Redesigning a nanobody against an arthropod synaptotagmin-16-like protein

The target, a synaptotagmin-16-like protein from an arthropod (possibly just one domain of it), has this sequence: MERAKSYRLCTEPILWCFQRAVGRGSGASSPVVTSAGSARTLPRWGAPGLLLGLQYSRTTGRLAAEVVKGSHFRSNSGSRAPDTYVRLLLVSSSGSELASGKTSVRRAQINPLFRETLMFQLPLFQFSDVSLIVSVYNKRTMRKRDLIGWFGLGHSSTSSEERRHWADARDAQGVQICRWHLLSAE

The starting binder is a 126-residue nanobody: QVQLQESGGGLVQAGGSLRLSCAASERTFSDYLAGWFRQGPGKEREFAAAISSSGRYTYYADSVKGRFTISRDNDKNTVYLQMNSLKPDDTAVYYCAAASSRITIYDMTPEFVDYWGQGTQVTVSS

Folding the sequences together gives this model.
Amino acid sequence: MERAKSYRLCTEPILWCFQRAVGRGSGASSPVVTSAGSARTLPRWGAPGLLLGLQYSRTTGRLAAEVVKGSHFRSNSGSRAPDTYVRLLLVSSSGSELASGKTSVRRAQINPLFRETLMFQLPLFQFSDVSLIVSVYNKRTMRKRDLIGWFGLGHSSTSSEERRHWADARDAQGVQICRWHLLSAE
Amino acid sequence: QVQLQESGGGLVQAGGSLRLSCAASERTFSDYLAGWFRQGPGKEREFAAAISSSGRYTYYADSVKGRFTISRDNDKNTVYLQMNSLKPDDTAVYYCAAASSRITIYDMTPEFVDYWGQGTQVTVSS
């Protein structure tokens, strides 16, 4: 019955947002968030996964998406750990891009640690109508993008795990919820 | 080199339906993302629909969502666009597109398309 632990890697993104703007730390601790993702994201083959933290404020409409870390990132060449970044894309149900952002590049790491938060404005009335598309790309100079894998949350959720994380984040009353997500190769 | 050939275009009354097909020359087409773009008179080529290589994931432009359905049959090396409830604004040349699976269907823009079809005209009269 005990949930898997991943909460130590998920910091309070609201606080991070304010600290970034003014360069101050409030010292407020994040509520403890257990991740069930260790059991659900430990695929039999060591398939690639990403630990994502979501924190949503119903009153401000702020969605903090923390890209925490990746697991088992491999390039098609197979012999070298890839140089990766994560792109977050918020799309409306109508297919329009609402916002996007990306992490910095983590070089030559199969299991990169990002700990980077992207902030989105997403009013509550739009929450069930949008999708957050999370894509992991291998940085290549000869190609603009080289996908390692992706998943989607919200309206275009790729599986029940993504749907559940989206709903739990909406209903968590500002608590950060961190979960592992398997990357789809297509 | 993948060659794409569209068919099924034509003239149709508003409210009618058409089904476009796109046949690919190579079996490797089953490894590509596929999509449909369209170009109306005096307009730039715009995205309409995309489908993942397995067919599991689809994505639609707002202007066609709910009316158009993209599908594929990898055994036949073919992608389809079922167009229902057609409007005069749907009048365009429709292009089949193939892109490497090194992007998601949500990133399918003309910049990332590897192969284009020749296009097929769809005309919707009032």

The site combines target strand residues, including I133, S135, Y137 and W150, with loops at S93 to G95, R143 to L147 and H155 to T158, and the chain end at E186. The nanobody meets it with CDR2, CDR3 and framework residues D62 and K65. Numbering runs sequentially along each chain, with no antibody scheme. All structures and binding verdicts here come from calculation, and none from experiment. Each round makes one or more replacements in the best design so far and is judged against it.

What does F112->I do in CDR3? Predicted binding is unchanged. The binder's F112 rests against the target's K144 and R145, whereas isoleucine makes no lasting contact. The neighbouring binder E111 also loses its salt bridge to K144, while binder S52 and Y57 gain contacts with the target's E186 and S184, respectively. These gains may offset the losses. The starting design stays.

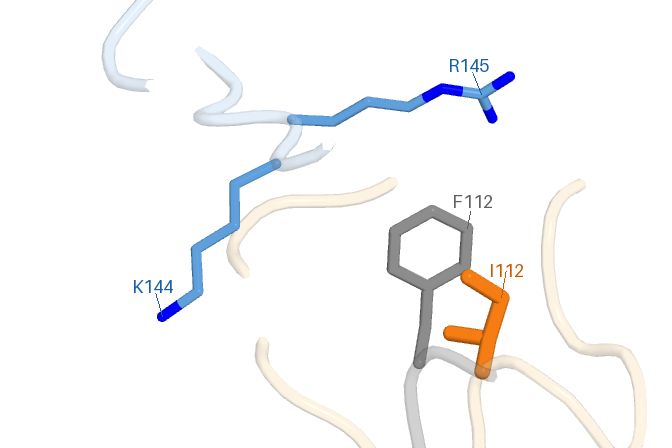
F112->I beside target K144 and R145, with the old side chain in gray, the new one in orange and target residues in blue. Here and below, any dashes link polar atoms that lie close in one sampled model; the text follows the consensus of the predictions, so the two can differ.

How does the CDR3 combination I103->V/Y106->L/D107->E fare? It is predicted to bind worse and is dropped. The binder's Y106 lies against target I133 and W150, but leucine retains only I133. Glutamate at 107 keeps the aspartate's salt bridges to target R87 and R145 and its hydrogen bond to Y137, and position 103 is marginal either way. The binder also shifts, and its E111 loses the salt bridge to target K144. Lost aromatic packing is a plausible cause, though the replacements cannot be separated.

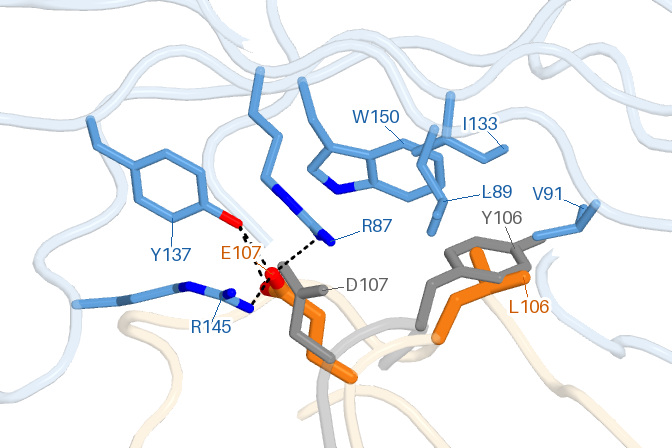
D107->E and Y106->L with target R87, I133, Y137, R145 and W150.

What happens with T104->M, also in CDR3? Predicted binding is greatly reduced. The binder's threonine sits against target L147 and W150, and with methionine the complex can no longer be modelled reliably. A greasy side chain might seem suited to these neighbours, but this long, flexible one may have the wrong shape. Threonine stays.

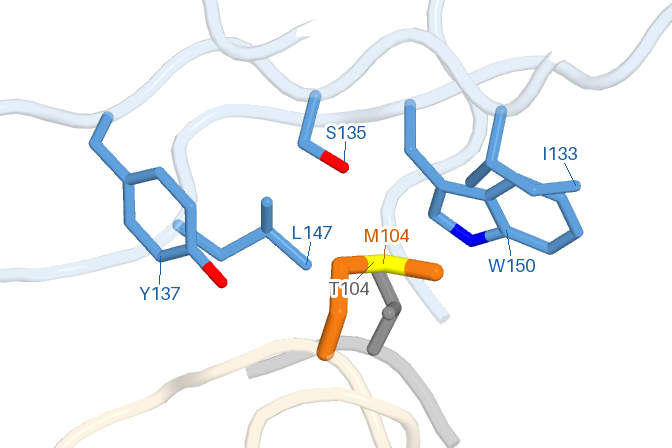
T104->M among target I133, S135, Y137, L147 and W150.

What is the effect of Y57->F in CDR2? Predicted binding is improved, and this becomes the best design so far. Both rings pack against target W150, T158 and E186. The tyrosine hydroxyl has no steady hydrogen bond in the starting design, so removing it may spare the cost of partly burying a polar group. Elsewhere, binder R102 is no longer close to the similarly charged target R143, and binder E111 loses its salt bridge to K144.

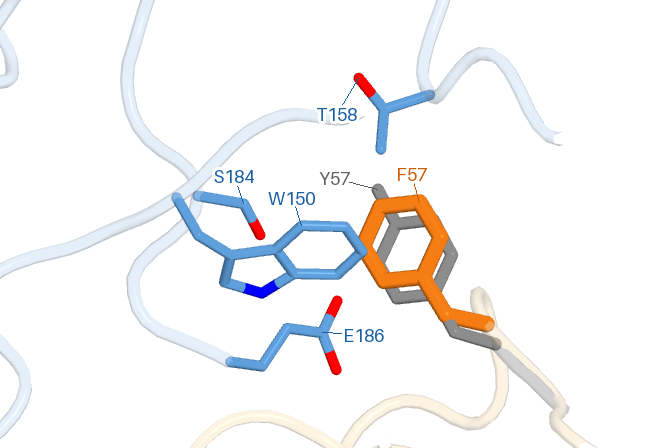
Y57->F near target W150, T158, S184 and E186.

How does T104->L compare? It is predicted to be very damaging and is discarded. Threonine's contacts with target L147 and W150 give way to a complex with no dependable placement, as with methionine. Extra hydrophobic bulk alone appears insufficient here.

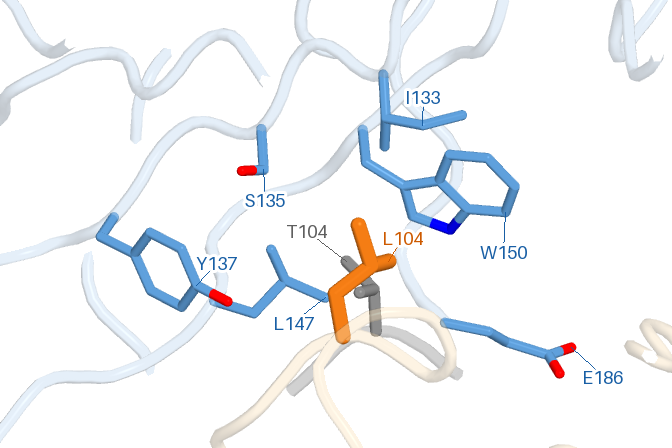
T104->L with target I133, Y137, L147 and W150.

What comes of S53->R in CDR2? The variant is predicted to bind more tightly and is carried forward. The binder's serine hydrogen-bonds to target E186, while arginine only grazes A185 and E186, so the contacts do not explain the gain. A positive charge near the acidic chain end could help, but no salt bridge is seen.

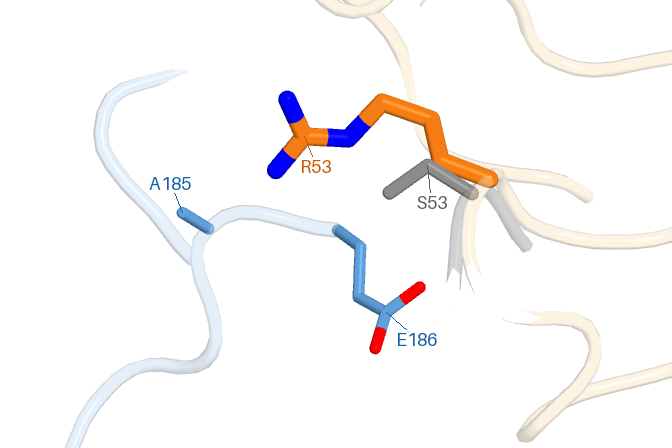
S53->R beside target A185 and E186.

What about S52->M/S54->H/R56->K, all in CDR2? The result is far inferior by the score and is not kept. Binder S52 and S54 both hydrogen-bond to target E186, and binder R56 to the backbone of T158. The variant yields no trustworthy complex. Small hydroxyl side chains suit a close approach to a carboxylate, and larger ones may crowd it, although no single replacement can be blamed.

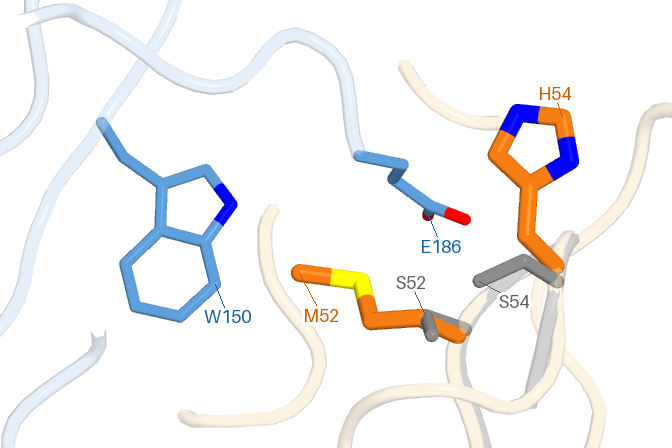
S52->M and S54->H near target W150 and E186.

How does CDR3 respond to S101->W/T104->K/E111->Y? Predicted binding is sharply reduced, and the set is dropped. Beforehand, binder S101 just brushes target L147 and A185, T104 rests on L147 and W150, and E111 has no persistent partner. Afterwards the binder cannot be placed with confidence. Lysine's charge beside nonpolar residues is one possible problem, and tryptophan's bulk is another.

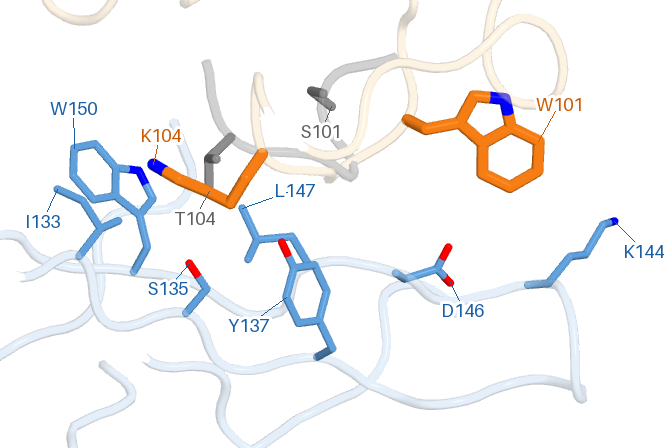
T104->K and S101->W with target I133, D146, L147 and W150.

What does F57->Y/Y106->F/D114->E do across CDR2 and CDR3? It is predicted to bind more weakly and is set aside. Binder position 57 still meets target W150, T158 and E186, position 106 still meets I133 and W150, and 114 stays out of steady contact. Binder R53 even gains a hydrogen bond to the A185 backbone, and D107 a salt bridge to target R87. The contacts leave the decline unexplained, but it agrees with the earlier preference for phenylalanine at 57.

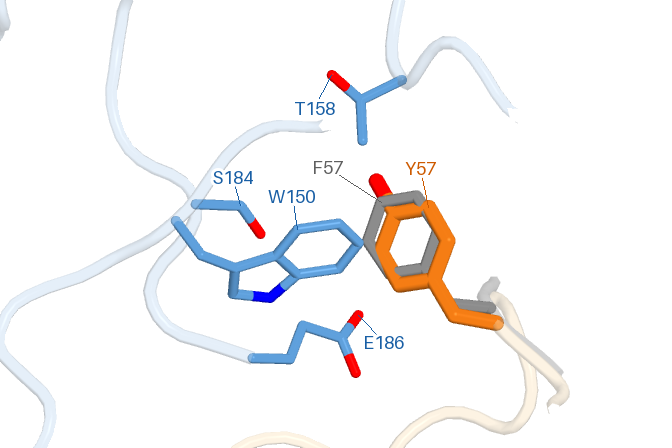
F57->Y near target W150, T158, S184 and E186.

What does D107->E do by itself? Predicted binding is reduced, so aspartate stays. Both acids hydrogen-bond to target Y137 and form a salt bridge with R145. Glutamate adds a salt bridge to target R87 but stops packing against R145. In this setting, the extra charge pairing apparently does not make up for a looser fit.

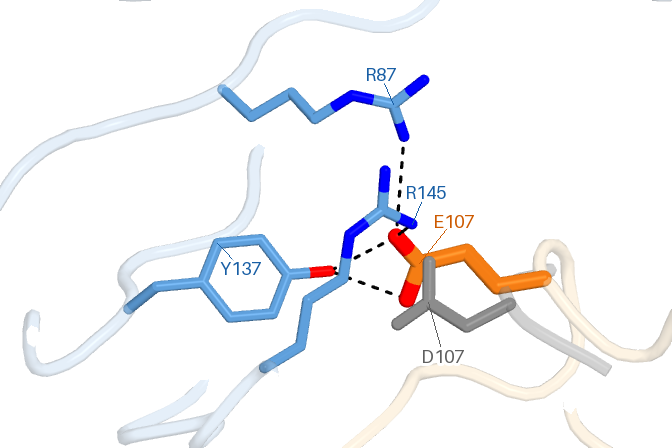
D107->E with target R87, Y137 and R145.

How does R102->W in CDR3 turn out? It is predicted to bind much worse and is not adopted. Like the binder's arginine, tryptophan lies against target D146 and keeps the backbone-to-backbone hydrogen bond with L147. It adds packing on target R143, and binder R53 gains a hydrogen bond to the A185 backbone. These contacts do not account for the loss, though a positive side chain may suit the acidic D146 better than a large neutral ring.

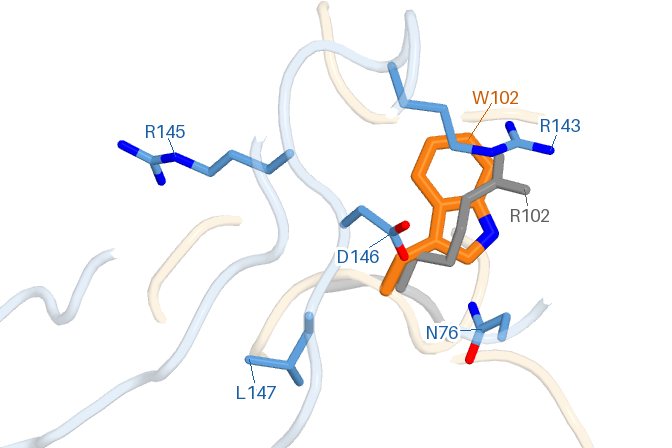
R102->W beside target R143, R145, D146 and L147.

What follows from D107->N? This is predicted to be severely damaging, and aspartate is retained. The binder's acid has a salt bridge and packing with target R145 and a hydrogen bond to Y137, whereas asparagine hardly reaches either. Binder R53 again picks up its bond to the A185 backbone. Since asparagine is about the same size as aspartate, the negative charge is probably what matters.

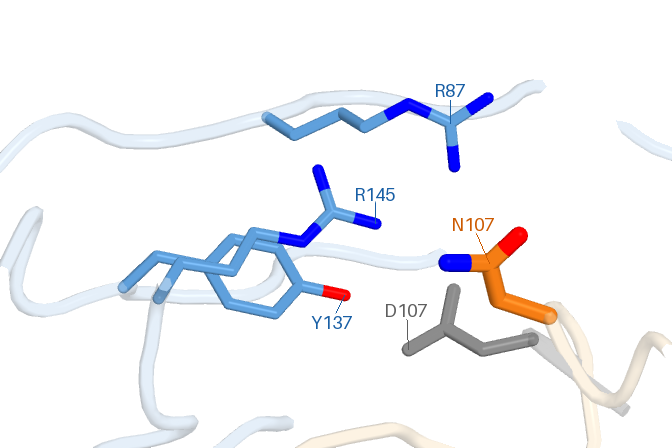
D107->N with target R87, Y137 and R145.

What is the outcome of L33->I/T104->F/D107->E, in CDR1 and CDR3? It is superior by the score, and all three replacements are carried forward. Phenylalanine at binder 104 keeps threonine's contacts with target L147 and W150 and extends to I133 and S135. A flat, rigid ring may fit this patch in a way that methionine and leucine do not. Binder E107 keeps the Y137 hydrogen bond and R145 salt bridge and packs on both residues, while position 33 has no steady contact before or after. In addition, binder I103 settles against target R145, and R53 engages A185 and E186. F104 is a tempting explanation, since D107->E alone reduced predicted binding, but it is never tested alone.

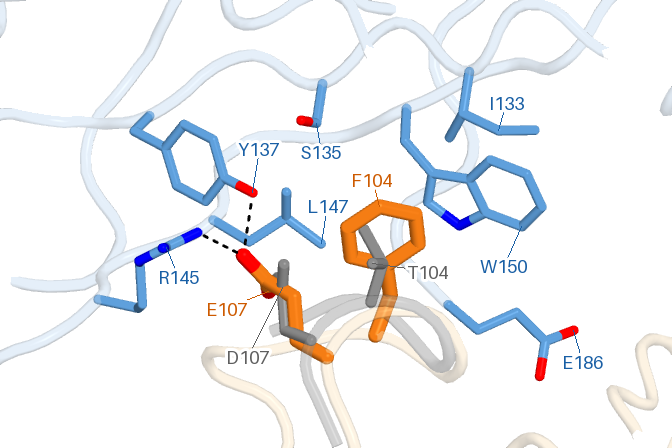
T104->F and D107->E among target I133, S135, Y137, R145, L147 and W150.

How does S52->D fare in CDR2? The variant is predicted to bind far more weakly and is dropped. The binder's serine hydrogen-bonds to target E186, and with aspartate no reliable complex emerges. Putting one carboxylate beside another probably turns an attraction into a repulsion.

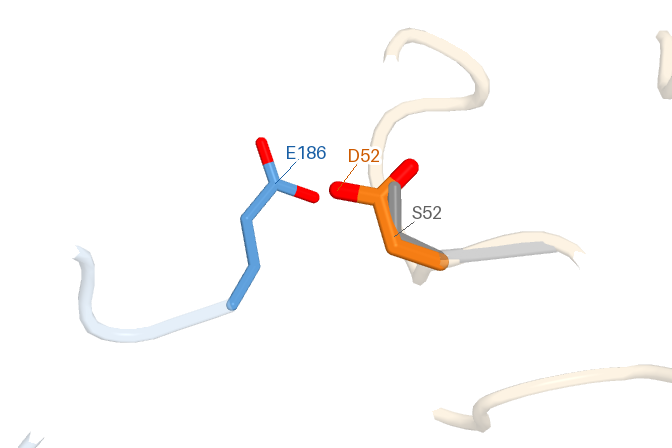
S52->D near target E186, with the variant overlaid on the earlier design's pose.

What happens with S54->H/Y106->W/F112->H? Predicted binding is greatly reduced, and none of them is kept. Binder S54 hydrogen-bonds to target E186, Y106 rests on I133 and W150, and F112 on K144 and R145. The variant's placement is too uncertain to assign new contacts. Histidine or tryptophan may be too large for its spot, but their effects cannot be disentangled.

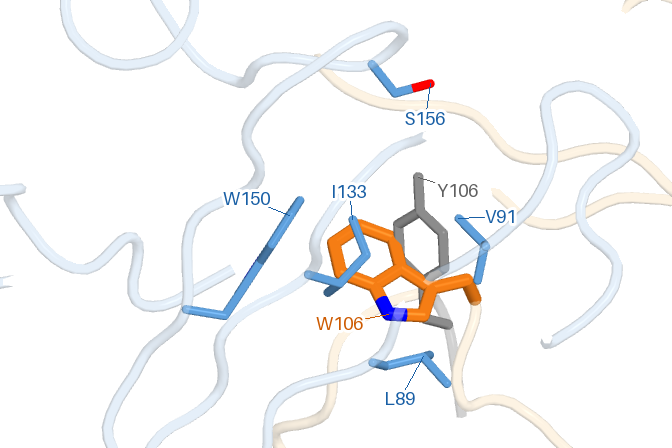
Y106->W near target V91, I133 and W150, with the variant overlaid on the earlier design's pose.

What does R53->S/F57->Y/F104->L do? It is far inferior by the score and is discarded. Serine at binder 53 loses the hydrogen bond to the target's A185 backbone and only skims E186, and tyrosine at 57 keeps the same packing partners. Leucine at 104 holds target L147 and W150 but gives up I133 and S135. Binder R56 loses its bond to the T158 backbone, and E107 gains a salt bridge to R87 but no longer packs on Y137 or R145. The drop fits the earlier rounds at all three positions without singling one out.

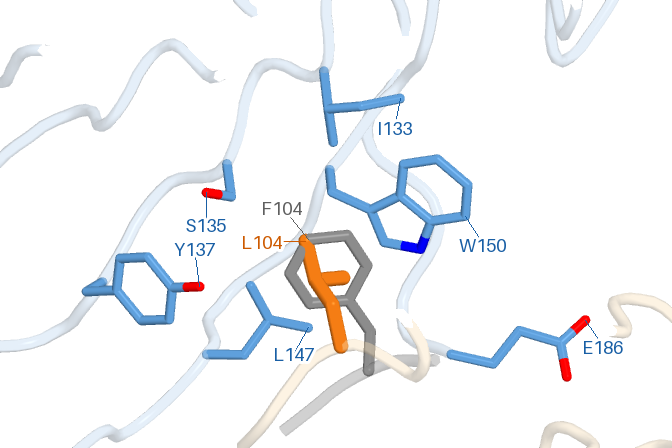
F104->L among target I133, S135, Y137, L147 and W150.

The best design overall carries L33->I/S53->R/Y57->F/T104->F/D107->E. It is predicted to bind far better than the start, with a confidently modelled interface: QVQLQESGGGLVQAGGSLRLSCAASERTFSDYIAGWFRQGPGKEREFAAAISRSGRFTYYADSVKGRFTISRDNDKNTVYLQMNSLKPDDTAVYYCAAASSRIFIYEMTPEFVDYWGQGTQVTVSS

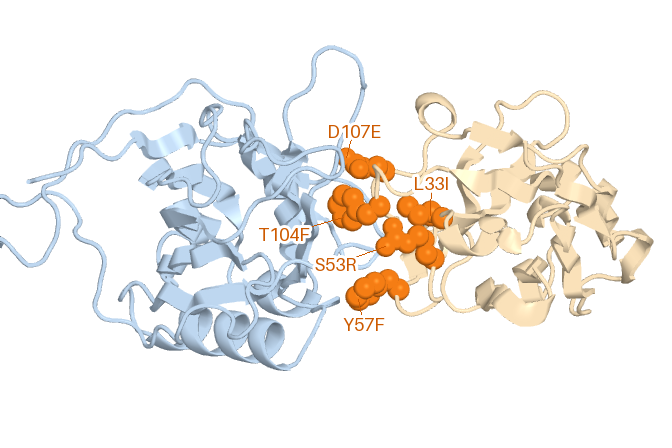
The whole final complex, with the target in pale blue, the binder in pale orange and side chains that differ from the start as orange spheres.

What does this target want from a binder? The predictions favor aromatic rings over its patch of I133, L147 and W150: phenylalanine at binder 57 and 104 and tyrosine at 106, with the evidence for the latter two coming from combined replacements. At target R145 and Y137 they favor an acid at binder 107, with glutamate coming out ahead only alongside I33 and F104. Around target E186 they favor small hydroxyl side chains at binder 52 and 54 and arginine at 53, and beside target D146, arginine at 102. Binder Y59, D62 and K65 hold the target's S93 to G95 loop but are never varied, while isoleucine is predicted to be tolerated at 112. The models argue against an acid at 52, a neutral amide at 107, tryptophan at 102, and methionine or leucine at 104, and, less certainly, against bulkier residues at 52 and 54 or lysine at 104.